Scientist: The target is a UDP-glucose/GDP-mannose dehydrogenase family protein from Sphingomonas: MNDGMAKWVAKDVHDWHKTGAGRILVLGLAFKQDVPDLRNSKIADLIAAFRNLGHQVDVHDPIVSPAEALREHGLEMILAPSDTYDLIVLAVPHRELLREFGRFAKLLATGGSIVDLKNALATSGQTPAGVKLWTM

The starting design is an 86-residue minibinder: MTEYEALRELLRDLQEWLREQGYKRRDARRIANRALVAKEEGIEFGEEERREIRERLGFSDELIEALARFADEEFERFLEWRRRRR

How does it sit on the target?

Colleague: The model cannot place it with confidence. All structures and outcomes here are computed predictions, untested by experiment.

Scientist: What does R29K/V37W do, in the binder's second helix?

Colleague: It is predicted to weaken binding. One substitution keeps a positive charge and the other adds aromatic bulk, but neither design docks reliably enough to say why.

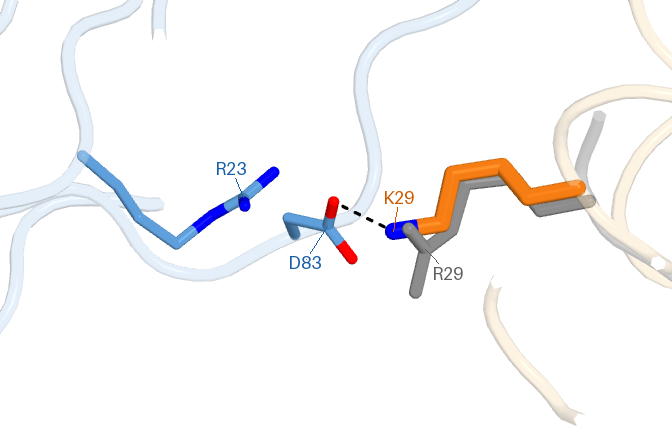
R29K near target Arg23 and Asp83, with the old side chain gray, the new one orange and target residues blue. Here and below, any dashes link polar atoms that lie close in one sampled model; the text goes by what most predictions agree on, which may be fewer bonds.

Scientist: And L57Y/F59H, in the third helix and following loop?

Colleague: That variant is a poorer predicted binder. Both side chains become more polar, and placement stays uncertain.

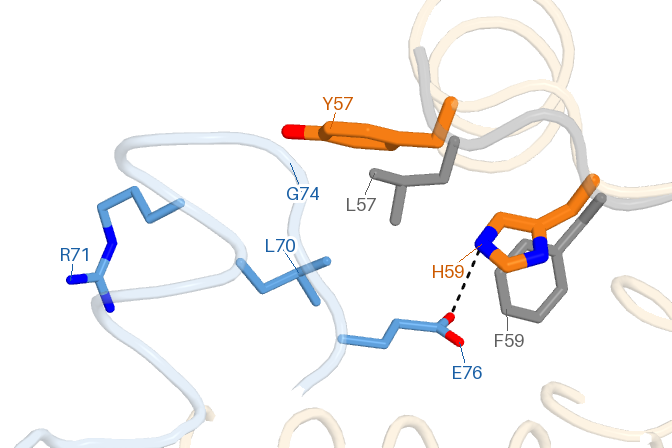
L57Y/F59H near target Leu70 and Glu76, with the old binder overlaid on the new pose.

Scientist: Y4E, in the first helix?

Colleague: It is expected to reduce affinity. An acid replaces an aromatic ring, with no dependable contacts to interpret.

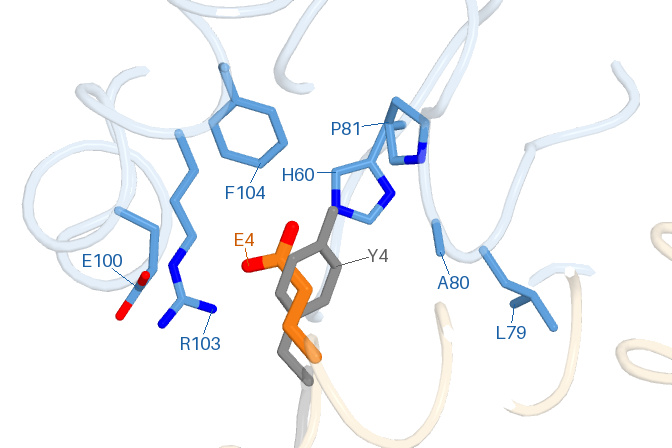
Y4E among target His60, Ala80, Glu100 and Phe104.

Scientist: What about N33T, in the second helix?

Colleague: It is less likely to bind, by the model. Threonine trades an amide for a branched side chain with a hydroxyl, and the pose remains unresolved.

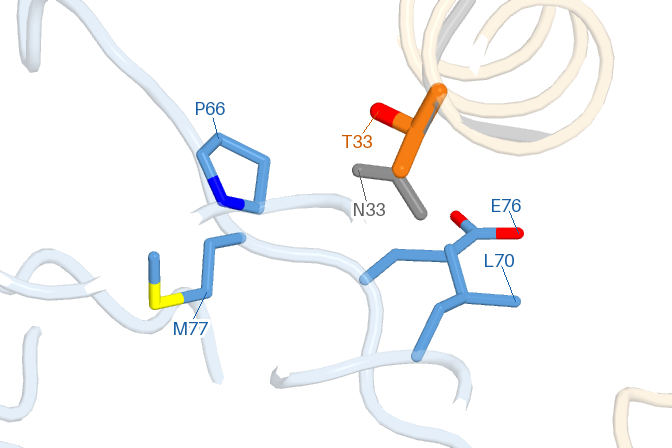
N33T near target Glu76 and Met77, with the old binder overlaid on the new pose.

Scientist: And E5P/F59H?

Colleague: The pair is predicted to weaken binding. Proline could disturb the first helix, but it is not tried alone and no reliable pose emerges.

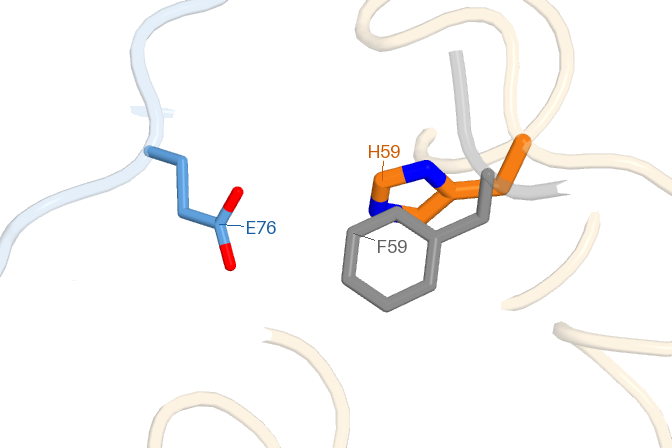
F59H beside target Glu76.

Scientist: R29K/V37K?

Colleague: Affinity is expected to fall. Binder position 37 goes from hydrophobic to charged, though uncertain docking leaves the cause open.

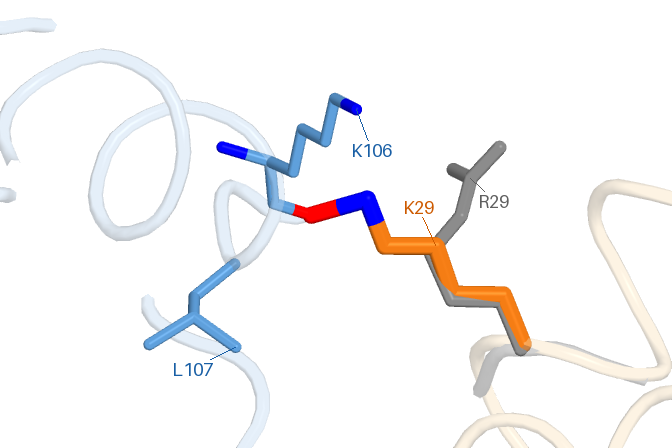
R29K near target Lys106 and Leu107, with the old binder overlaid on the new pose.

Scientist: What about E3R, a charge reversal in the first helix?

Colleague: It is more likely to bind, by the model, and replaces the start as the baseline. The binder now has a defined pose, yet its Arg3 makes no consistent contact with the target, so the benefit may be indirect.

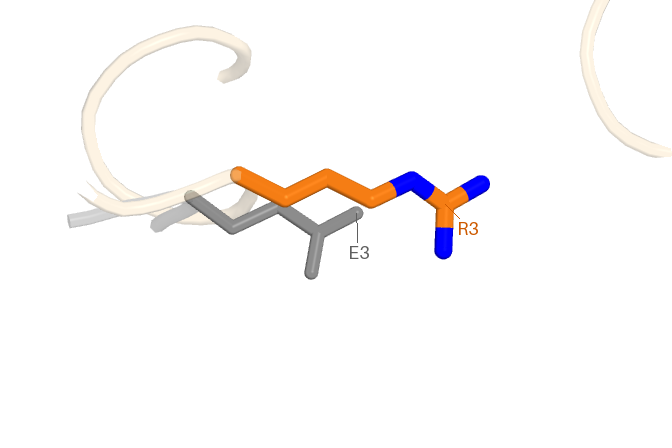
E3R, with the old binder overlaid on the new pose and no target residue close enough to draw.

Scientist: From there, R8N/V37F?

Colleague: That is a far poorer predicted binder, and its placement becomes uncertain. In the baseline, binder Arg8 forms a salt bridge with target Glu100, despite lying against the like-charged Arg103, while binder Val37 nestles against target Pro66 and Leu79. Losing the bridge or crowding that hydrophobic patch could be responsible.

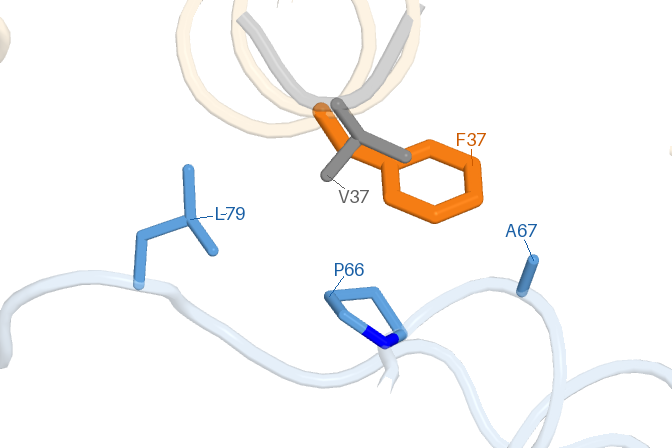
V37F beside target Pro66, Ala67 and Leu79.

Scientist: And Y4L?

Colleague: It is expected to enhance affinity and is kept. Binder Tyr4 hydrogen-bonds to target His60 and touches Glu96, whereas leucine lies against target Ala80, Glu100 and Phe104. A compact hydrophobe may suit that partly nonpolar spot. Binder Glu5 also gains a salt bridge to target Arg103, and binder Glu41 a hydrogen bond to target Ser65, although some packing elsewhere is lost.

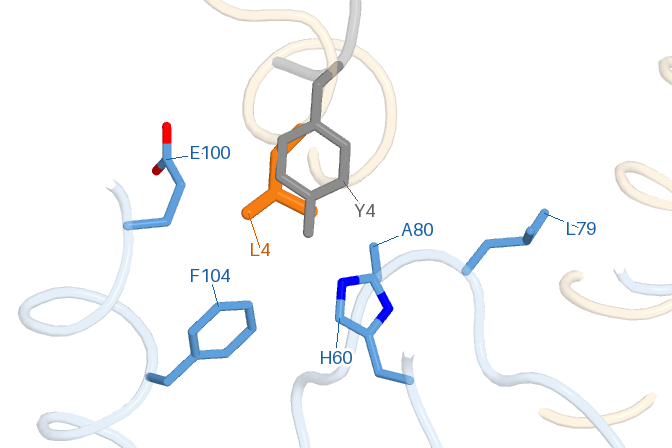
Y4L near target His60, Ala80 and Phe104, with the old binder overlaid on the new pose.

Scientist: E41R/L57K, across the second and third helices?

Colleague: It is much less likely to bind, by the model, which can no longer place it reliably. The substitutions remove the glutamate that hydrogen-bonds to target Ser65 and the Ala67 backbone, and the leucine resting on target Leu70 and Glu76. Positive side chains plausibly fill neither role, but their effects cannot be separated.

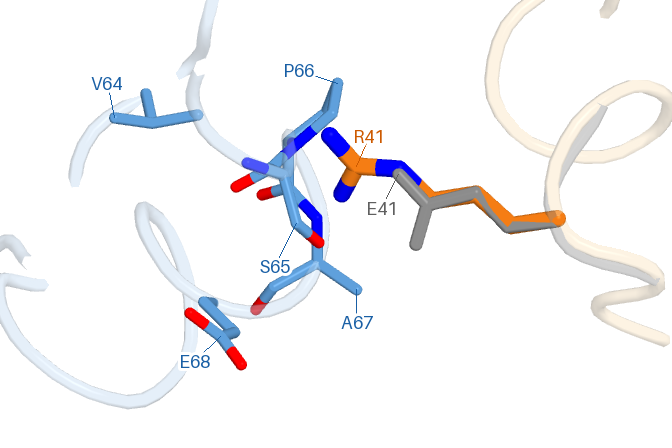
E41R near target Ser65 and Ala67, with the variant overlaid on the earlier pose.

Scientist: How does T2S/E52L fare?

Colleague: It is predicted to strengthen binding and becomes the baseline. In the binder's opening loop, Thr2 only grazes target Glu100, while serine hydrogen-bonds to target Arg103. In the third helix, Leu52 sits against target Leu70, which the glutamate hardly reaches. Either gain might outweigh the loss of binder Arg56's hydrogen bonds to the target backbone.

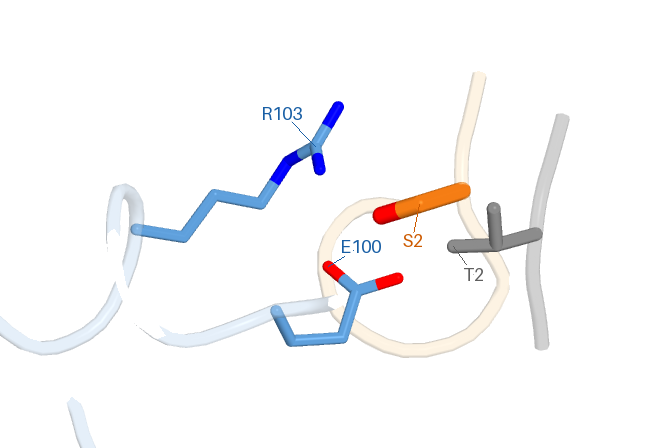
T2S with target Glu100 and Arg103.

Scientist: And R56K/L57A, neighbours in the third helix?

Colleague: They are expected to reduce affinity sharply. Lysine preserves the arginine's packing against target Leu70 and Gly74, but alanine only brushes target Leu70 and Glu76. Lost leucine bulk seems the likelier cause, though it is not isolated.

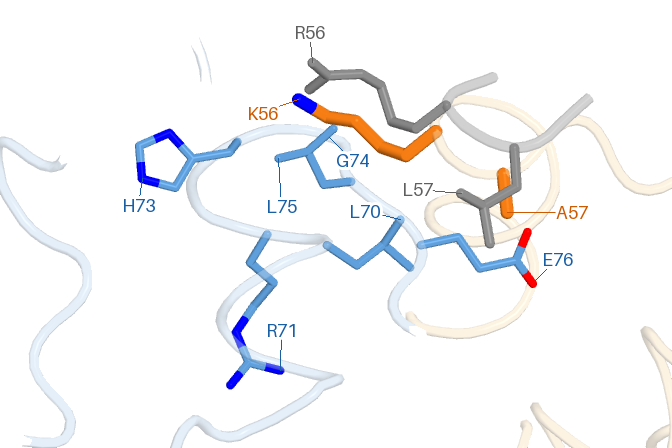
R56K/L57A with target Leu70, Gly74 and Glu76.

Scientist: L11W/R34W, in the first and second helices?

Colleague: This is a better predicted binder, and both substitutions carry forward. Where binder Leu11 meets target Ala80, tryptophan spans Ile78, Ala80 and Pro81. Binder Arg34 skims the surface, whereas Trp34 covers target Pro66, Leu70 and Glu76 and hydrogen-bonds to that glutamate. The broad rings probably bury more nonpolar surface, though neither earns the credit alone.

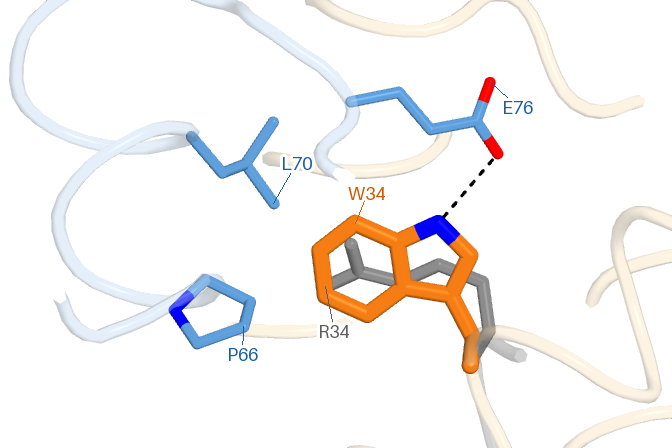
R34W with target Pro66, Leu70 and Glu76.

Scientist: What about L7F/N33S?

Colleague: Binding is predicted to weaken greatly, with no trustworthy pose left. In the baseline, binder Leu7 touches target Leu79, and binder Asn33 hydrogen-bonds to the backbone of target Met77 and Leu79. Serine may be too short for those bonds, or phenylalanine too large for its space.

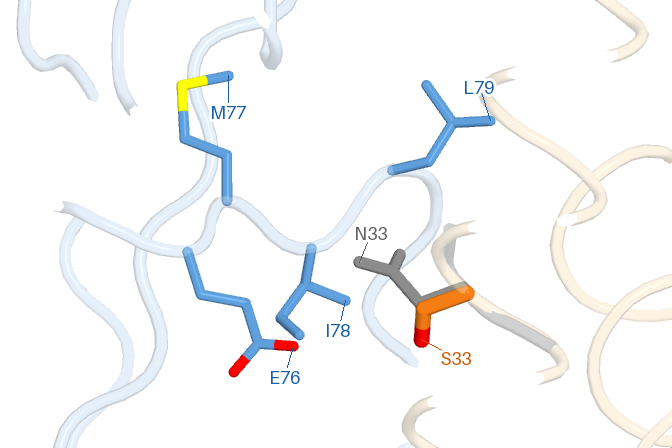
N33S near target Met77, Ile78 and Leu79, with the variant overlaid on the earlier pose.

Scientist: And L7I alone, in the first helix?

Colleague: It is less likely to bind, by the model. The side chain's contact moves from target Leu79 to Ala80, and binder Leu4 and Arg8 lose contacts with target Arg103. Since the two side chains are isomers, shape appears to matter here.

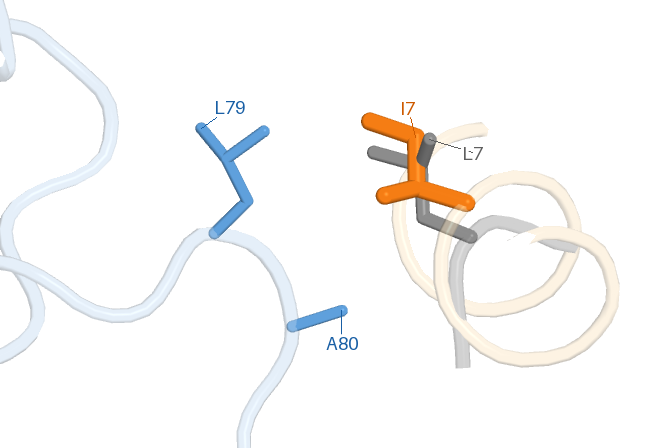
L7I with target Leu79 and Ala80.

Scientist: W11S/N33F?

Colleague: It is a much poorer predicted binder, without a settled placement. Serine gives up the ring covering target Ile78, Ala80 and Pro81, and phenylalanine's side chain cannot hydrogen-bond to the target backbone. Either loss could explain it.

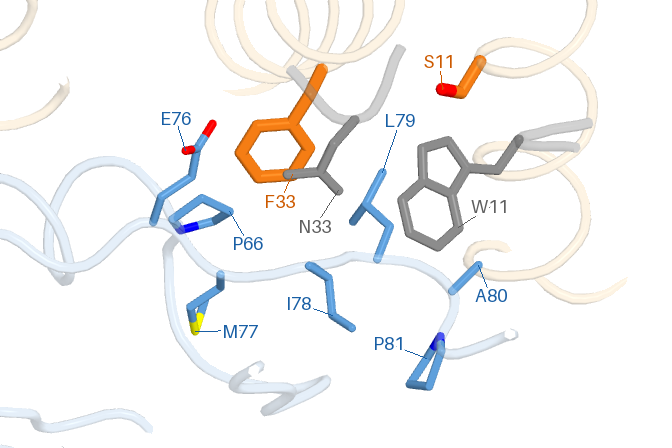
W11S/N33F with target Met77, Ile78, Leu79, Ala80 and Pro81.

Scientist: E5D, in the first helix?

Colleague: Predicted affinity is about unchanged, so the baseline keeps glutamate. Both acids lie against target Arg103 and form a salt bridge with it, suggesting that either length serves.

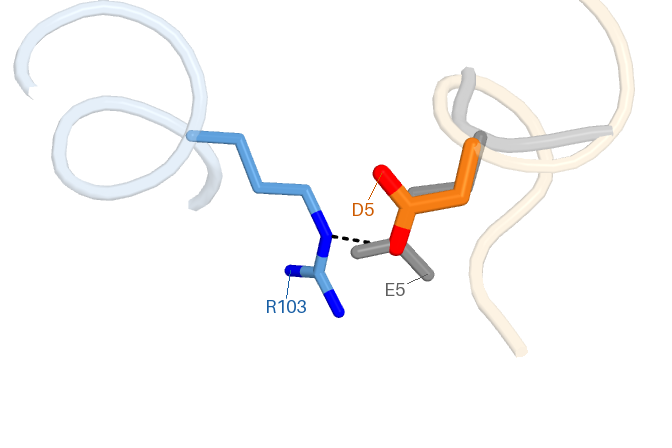
E5D with target Arg103.

Scientist: And A38L/E49M, in the second and third helices?

Colleague: The pair is expected to enhance affinity and is retained. Binder position 38 has no persistent target contact before or after, while position 49 goes from none to glancing contact with target Ala67, Leu70 and Arg71. Those contacts do little to explain the gain.

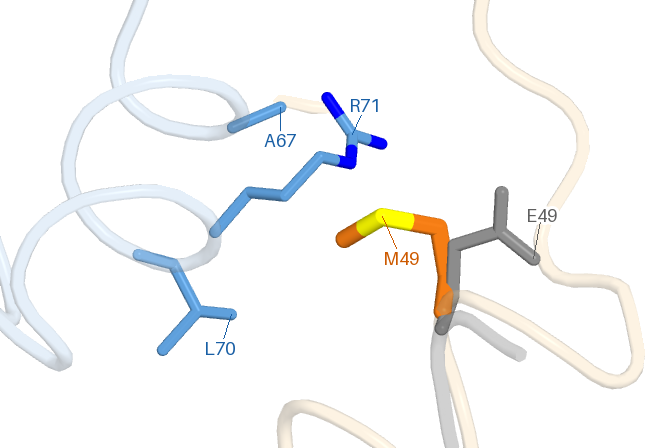
E49M with target Ala67, Leu70 and Arg71.

Scientist: Which design comes out best overall?

Colleague: That last one, carrying T2S/E3R/Y4L/L11W/R34W/A38L/E49M/E52L: MSRLEALRELWRDLQEWLREQGYKRRDARRIANWALVLKEEGIEFGEEMRRLIRERLGFSDELIEALARFADEEFERFLEWRRRRR

It is a far better predicted binder than the start, with a confidently modelled interface.

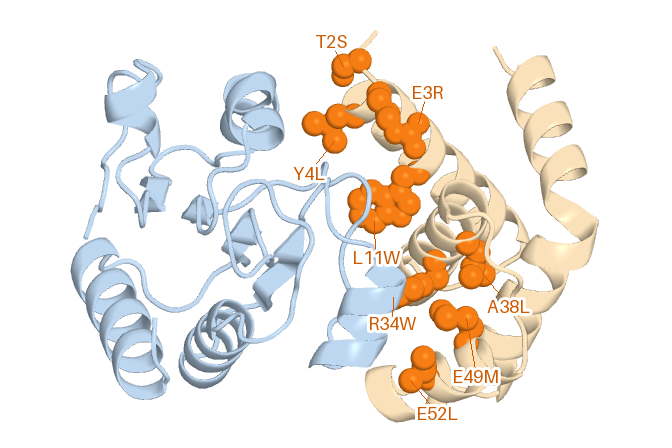
The final complex, with the target pale blue, the binder pale orange and side chains that differ from the start as orange spheres.

Scientist: So what does this target want from a binder?

Colleague: The predictions favor hydrophobic cover over two neighbouring areas. Binder Leu4, Leu7 and Trp11 meet the target loop from Ile78 to Pro81, with Leu4 also reaching target Phe104. Binder Trp34, Val37, Leu52 and Leu57 cover the patch around target Pro66 and Leu70.

They also favor keeping the polar partners: an amide at binder position 33 for the loop's backbone, glutamate at 41 for target Ser65, and serine at 2 and either acid at 5 for target Arg103. Salt bridges join binder Arg29 to target Asp58 and Asp83, binder Arg30 to target Glu76, and binder Glu48 to target Arg71. Arginine at binder position 3 helps for reasons the contacts leave open.

The predictions argue against isoleucine at binder position 7. More tentatively, since these substitutions come in pairs, they disfavor replacing Arg8 or Asn33, shrinking Trp11, reversing the charge at 41, putting a bulky or charged residue at 37, and making 57 small or polar.